Interviewer: What is the target, and where does the binder sit?

Designer: It is AmpD, a bacterial 1,6-anhydro-N-acetylmuramyl-L-alanine amidase involved in cell wall recycling. A 65-residue minibinder is modelled against a site made of helices, strands and loops. Every structure and binding effect here is a computed prediction, not a measurement.

Interviewer: The target sequence is MLLENGWLSDITHTPSPHYDGRPNNEVPSLLVIHNISLPPGEFGGPYIDQLFTATLDPTAHPYFADISHLRVAAHCLIRRDGQTTQYVSFDERAWHAGVSVFEGRERCNDFSIGIELEGTDTLPFTTEQYHALAAITHLLMRDYPITPSRITGHSDIAPGRKTDPGPAFDWDGYHRLLQENWTENKGSLDQ

The starting binder is MTLDEYAVEMAIEGTKLMQEKGGSKLYVHEHRDELIRDFLKRNGLEDKTSVDDFKLLFAEPFYIN

Computed backbone of the complex, before any changes:
Amino acid sequence: MLLENGWLSDITHTPSPHYDGRPNNEVPSLLVIHNISLPPGEFGGPYIDQLFTATLDPTAHPYFADISHLRVAAHCLIRRDGQTTQYVSFDERAWHAGVSVFEGRERCNDFSIGIELEGTDTLPFTTEQYHALAAITHLLMRDYPITPSRITGHSDIAPGRKTDPGPAFDWDGYHRLLQENWTENKGSLDQ
Amino acid sequence: MTLDEYAVEMAIEGTKLMQEKGGSKLYVHEHRDELIRDFLKRNGLEDKTSVDDFKLLFAEPFYIN
């Protein structure tokens, strides 16, 4: 898997119209982790792709009537089996964060990348999801000014308003994967 | 406070209720109009907006998660 011009290779690309240019062509410097399931608590359906590409039928489920009009997308979705879809170039502003603040700076969409994990706040994420997320994060940290201290949850940047990725997300395990990959990659490059 | 600022407050109340109901987004969704109506009444906003108009300010309160 490679990263070129803001797109990951060897994964599904499903281009979303729910993006625009980053103000002042800012390079992304924050990674925001989310969870999503549509309908709530259900996995594997077409509805997340449909929401992010403006094709969600508002009548397909009672929950969709109030969300199908939203102009939202993350940059990537990682399904339960680790299958990854990219909707927006990392160089572009996807609308994933909403009203948000990070270290005193508002409008986190302007300078962040959003990755959705298919899941809920309370159901453990899968080993495949953590491996896929860590692999993508490694490439992001290599090519963008994103350090481990600039990887955060939606709930951290929208306190009280959002709860994702939730208490089921294993931050310690994820950070260990990043530390191992970072050290391993840096050691290889030095040799 | 502006109506947009009230919408953020309503979203925080909705999230709190979701957590009290075991994380049930469907419960909050099914009771959404009642919750908004009660919120508008408690805040003296019934003459300023309607449930349907106020819903349009919830672009972020419709949890993608």

The first candidate is Q19N+E60M+F62N. What happens?

Designer: Binder Gln19 rests on target Thr163, Glu60 grazes the target's Arg161 loop, and Phe62 has no stable contact. Predicted affinity falls sharply. No reliable complex emerges, so no single mutation can be blamed, and the start remains our reference, the best design so far.

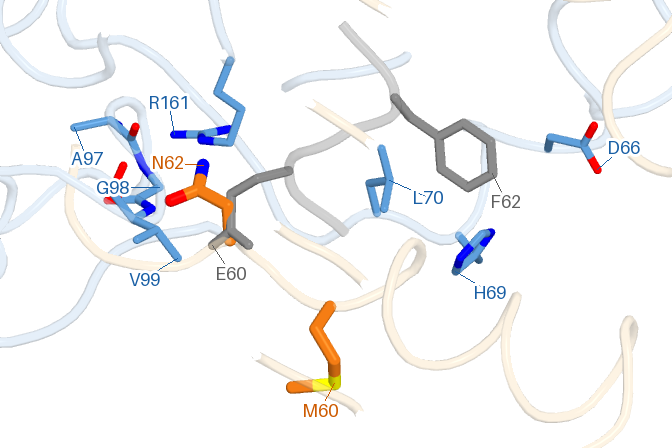
E60M+F62N overlaid on the earlier pose near target Val99 and Arg161, with old side chains gray, new ones orange and target residues blue. Here and below, any dashes link polar atoms that lie close in one sampled model; the text counts only contacts that most of the models share.

Interviewer: And R32K+K55R?

Designer: Binder Arg32 forms a salt bridge with target Asp66, which Lys55 only brushes. Predicted affinity rises greatly, making this the reference. Both positions keep those contacts, but the binder shifts: its His29 gains a hydrogen bond to target Asp66, and its Pro61 backbone gains one to target Arg161. That reseating may outweigh lost contacts with target Pro40 and Asp164.

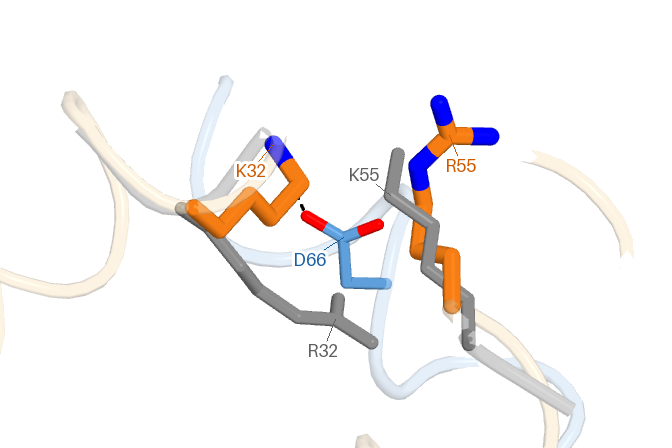
R32K+K55R beside target Asp66.

Interviewer: What about R55K+F62M+Y63S?

Designer: Binder Arg55 brushes target Asp66, and the Phe62 backbone bonds to target Lys162. Binder Tyr63 lies against the target's own Tyr63, Asp66 and Ile67. The set is computed to be strongly unfavorable, with no dependable placement. Losing the tyrosine ring is one plausible cause.

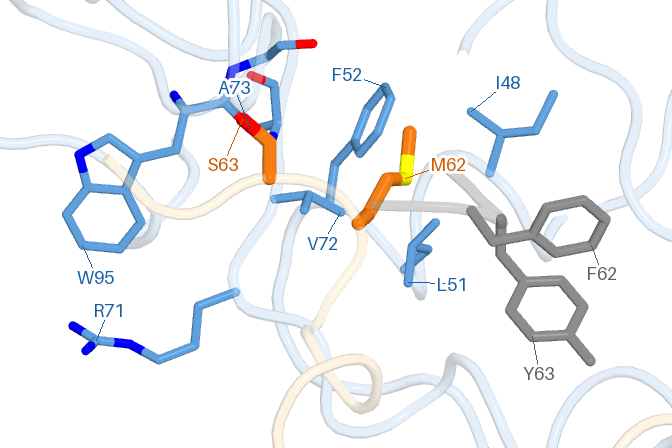
F62M+Y63S overlaid on the earlier pose near target Val72 and His96.

Interviewer: How does H29G+Y63L fare?

Designer: Binder His29 hydrogen-bonds to target Asp66 and the Pro62 backbone, beside the patch binder Tyr63 covers. Predicted affinity falls steeply, and the pose becomes uncertain. Glycine cannot make those side-chain bonds and may loosen the helix, though leucine could also contribute.

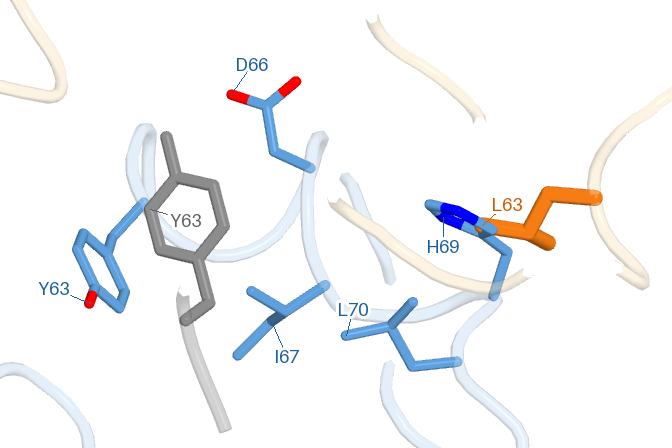
Y63L overlaid on the earlier pose near target Tyr63 and Ile67.

Interviewer: And A59L+I64E?

Designer: Binder Ala59 skims target Asp66, His69 and Leu70, while Ile64 nestles against target Leu51 and Val72. The pair is computed to be very unfavorable. No clear pose results, perhaps because burying glutamate among hydrophobic residues is costly.

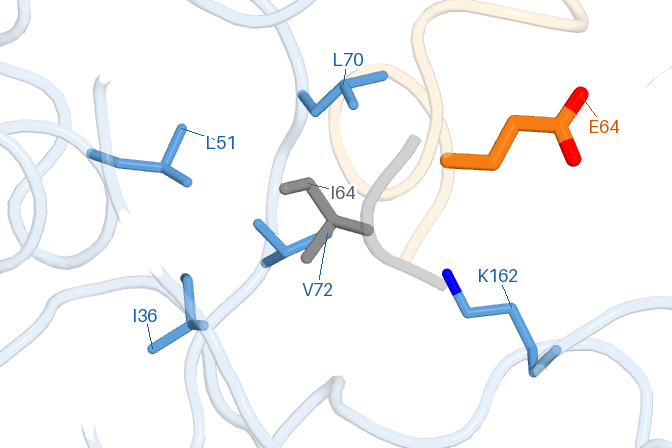
I64E overlaid on the earlier pose near target Leu51 and Val72.

Interviewer: What does T15L+Y63S do?

Designer: Binder Thr15 hydrogen-bonds to the backbone of target Arg161, and binder Tyr63 covers its helical patch. Predicted affinity falls far, leaving no trustworthy pose. Removing both a hydroxyl and a ring may weaken two separate anchors.

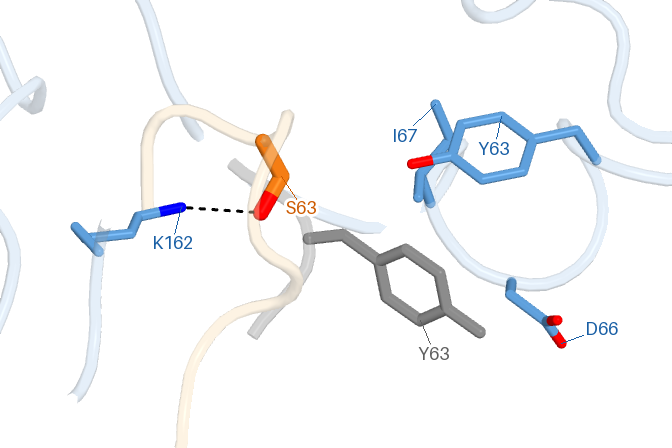
Y63S with target Tyr63, Asp66 and Ile67.

Interviewer: And A59F+N65F?

Designer: Binder Ala59 makes only glancing contact, while Asn65 touches target Val72 and His96 and bonds to the Trp95 backbone. This is computed to be unfavorable. Phe59 meets target Asp66, and Phe65 reaches target Ile36, Phe52 and Glu116, among others. The added packing may not repay the lost hydrogen bonds.

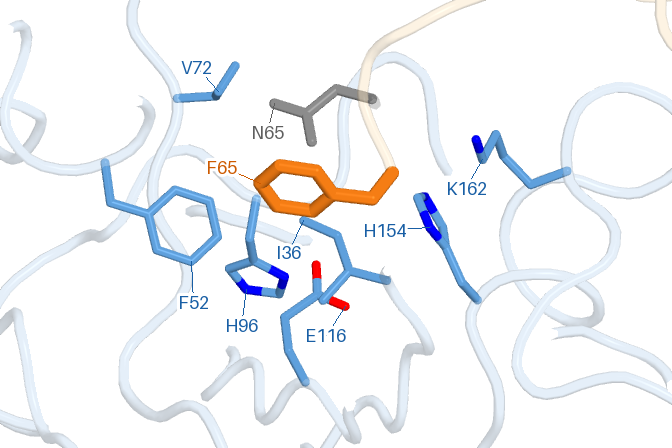
N65F among target Ile36, Phe52, His96 and Glu116.

Interviewer: What about M18L+Y63E+N65R?

Designer: Binder Met18 leans on target Thr163, with binder Tyr63 and Asn65 placed as before. Predicted affinity falls heavily, without a reliable complex. Glutamate near target Asp66 could be repelled, but its effect isn't isolated.

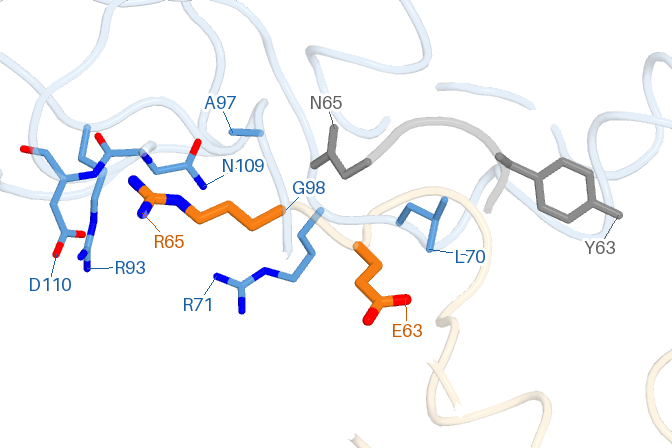
Y63E+N65R overlaid on the earlier pose near target Leu70 and Arg71.

Interviewer: How about K32L+P61Q+F62L?

Designer: Binder Lys32 pairs with target Asp66, while Pro61 and Phe62 bond through their backbones to target Arg161 and Lys162. Here predicted affinity falls. The backbone bonds survive, but Leu32 cannot form the salt bridge. That loss may matter, even though binder Arg55 now pairs with the aspartate.

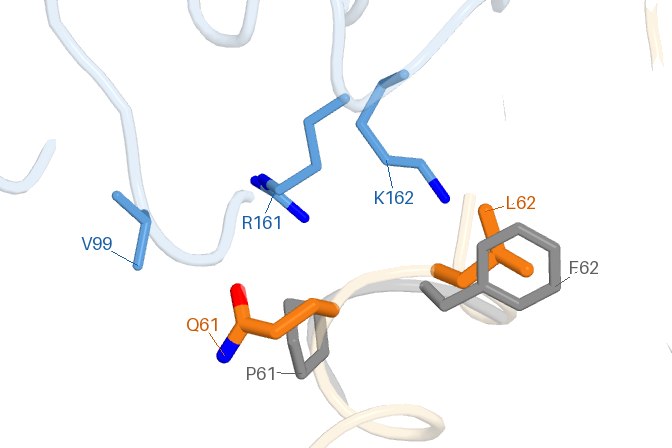
P61Q+F62L beside target Val99, Arg161 and Lys162.

Interviewer: And G14M+D53E+P61Q?

Designer: Binder Gly14 and Asp53 have no lasting target contact, and Pro61 has its backbone bond. The trio is computed to be favorable and becomes the reference. Gln61 keeps that bond, while Met14 and Glu53 stay off the interface. Binder Lys25 gains contact with target Tyr63, and Met18 loses its packing against target Thr163. These contacts don't explain the gain.

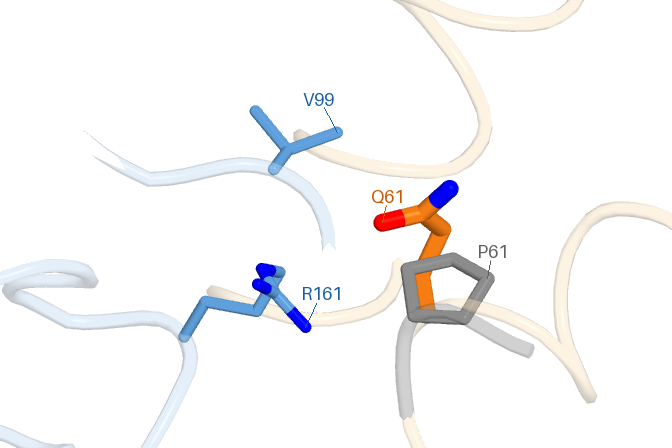
P61Q beside target Val99 and Arg161.

Interviewer: What happens with V8A+L26H?

Designer: Binder Val8 touches target Val99, and Leu26 sits against target Pro40 and Tyr63. Predicted affinity falls sharply. Ala8 keeps its contact, but His26 disengages, suggesting that this patch prefers a hydrophobic partner. Binder Glu5 also approaches target Glu106, a possible repulsion.

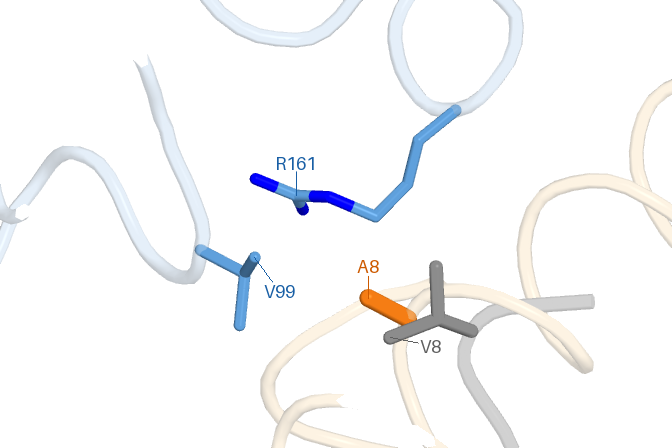
V8A near target Val99 and Arg161.

Interviewer: And T15H+Y63N?

Designer: Binder Thr15 holds the target's Arg161 backbone, and binder Tyr63 still covers its patch. The candidate is computed to be strongly unfavorable. His15 preserves the bond, and Asn63 touches target Tyr63 and Ile67 but no longer Asp66. Thinner packing may be responsible, along with contacts lost by binder Ala11, Gln19 and Lys25.

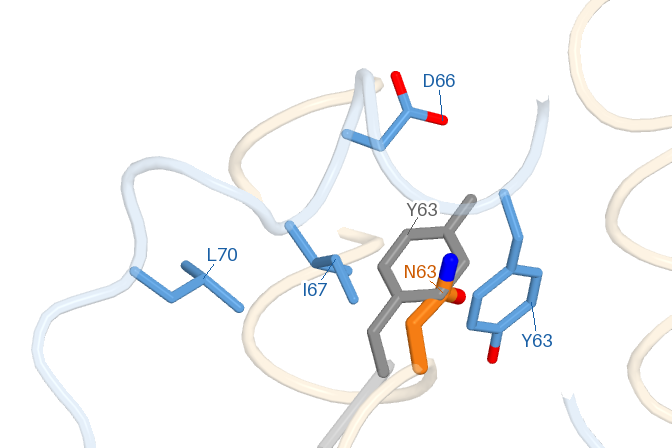
Y63N with target Tyr63, Asp66 and Ile67.

Interviewer: What about L26M+A59E?

Designer: Binder Leu26 contacts target Pro40 and Tyr63, and Ala59 grazes target Asp66 and Leu70. Predicted affinity falls. Met26 retains both partners. Glu59 gains a hydrogen bond to target His69 but sits close to target Asp66, so charge repulsion is a likely cost.

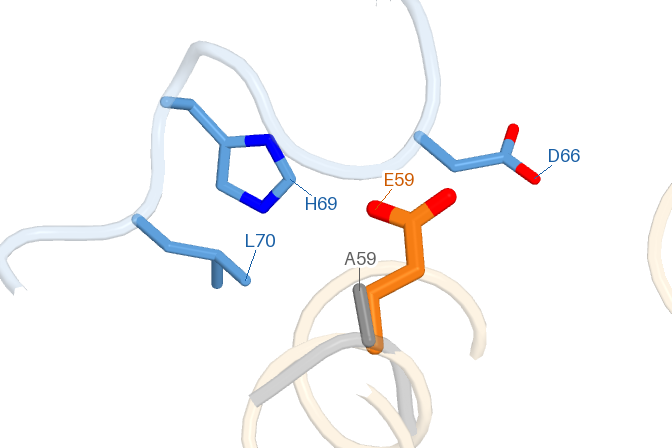
A59E beside target Asp66, His69 and Leu70.

Interviewer: How does E60M+N65Y fare?

Designer: Binder Glu60 brushes target Leu70. In this reference, Asn65 hydrogen-bonds to target Asn35 and touches target Asp164. The pair is computed to be unfavorable. Met60 stays peripheral, while Tyr65 lies against target Val72 and His96 through Gly98. Giving up the asparagine's bonds may again be the price.

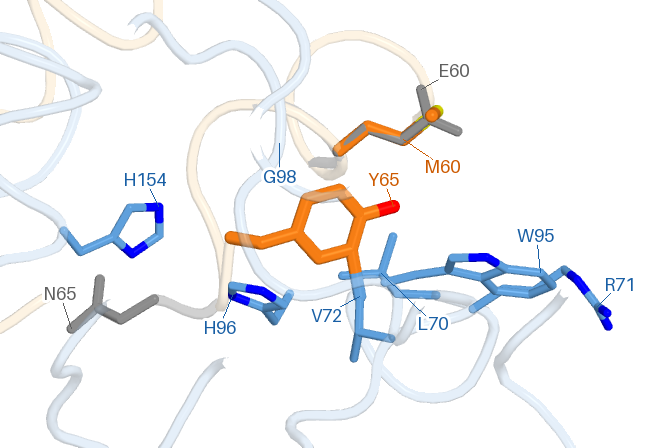
E60M+N65Y near target Val72 and His96, with the old binder overlaid on the new pose.

Interviewer: And K25P+Q61A?

Designer: Binder Lys25 touches target Tyr63, and the Gln61 backbone bonds to target Arg161. Predicted affinity is about level, so the reference stays. Pro25 contacts target Pro40 and Tyr63, and Ala61 keeps the bond, which presumably needs no particular side chain.

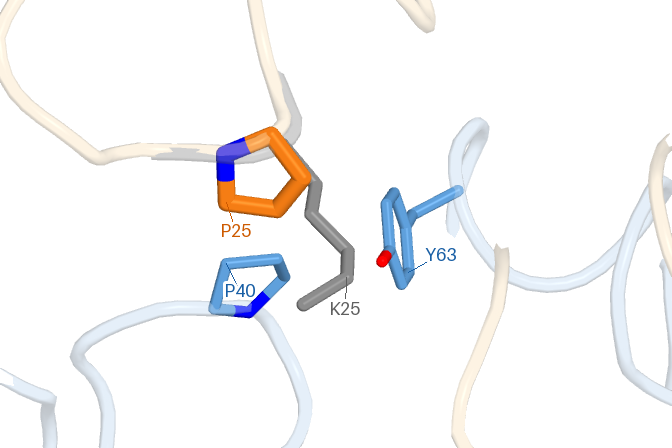
K25P beside target Pro40 and Tyr63.

Interviewer: What about M18A+E46G+Q61A?

Designer: Binder Met18 now just grazes target Thr163, Glu46 lies in a loop off the interface, and Gln61 offers its backbone. Predicted affinity is essentially unchanged, and the reference stands. Ala61 keeps its bond, while Ala18 and Gly46 make no stable contact. Binder Lys25 loses its packing and His29 its bond to target Asp66, apparently at little net cost.

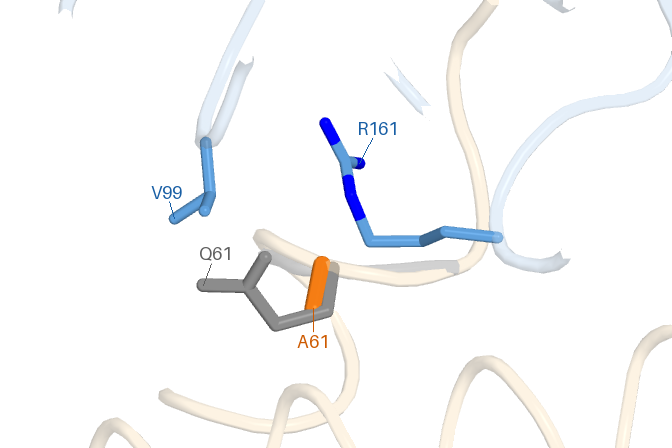
Q61A beside target Val99 and Arg161.

Interviewer: Which design comes out best overall?

Designer: The one carrying G14M+R32K+D53E+K55R+P61Q, with a confidently modelled interface and predicted affinity far above the start. Its sequence is MTLDEYAVEMAIEMTKLMQEKGGSKLYVHEHKDELIRDFLKRNGLEDKTSVDEFRLLFAEQFYIN

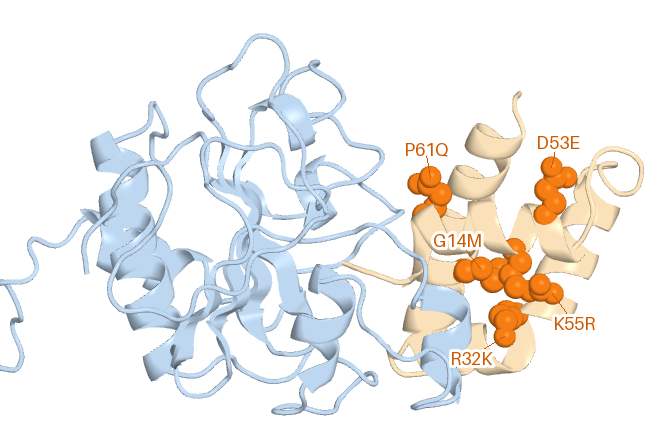
The final complex, with the target pale blue, the binder pale orange and side chains that differ from the start as orange spheres.

Interviewer: So what does this target want from a binder?

Designer: Mutations come in groups, so individual preferences are inferences. The predictions favor a first helix with Ala11, Ile12 and Thr15 against the target's Arg161 loop. On the second helix, they favor a hydrophobic residue at 26 for target Pro40 and Tyr63, a hydrogen-bonding histidine at 29, and a positive charge at 32 for target Asp66.

Near the binder's end, positions 61 and 62 contribute backbone bonds. The favored side chains after them are an aromatic tyrosine at 63, a hydrophobic isoleucine at 64 for target Leu51, Ile67 and Val72, and a small, polar asparagine at 65. The predictions argue against replacing binder Tyr63 with smaller residues, putting glutamate near target Asp66 or in the hydrophobic patch, and ending the chain with a bulky side chain.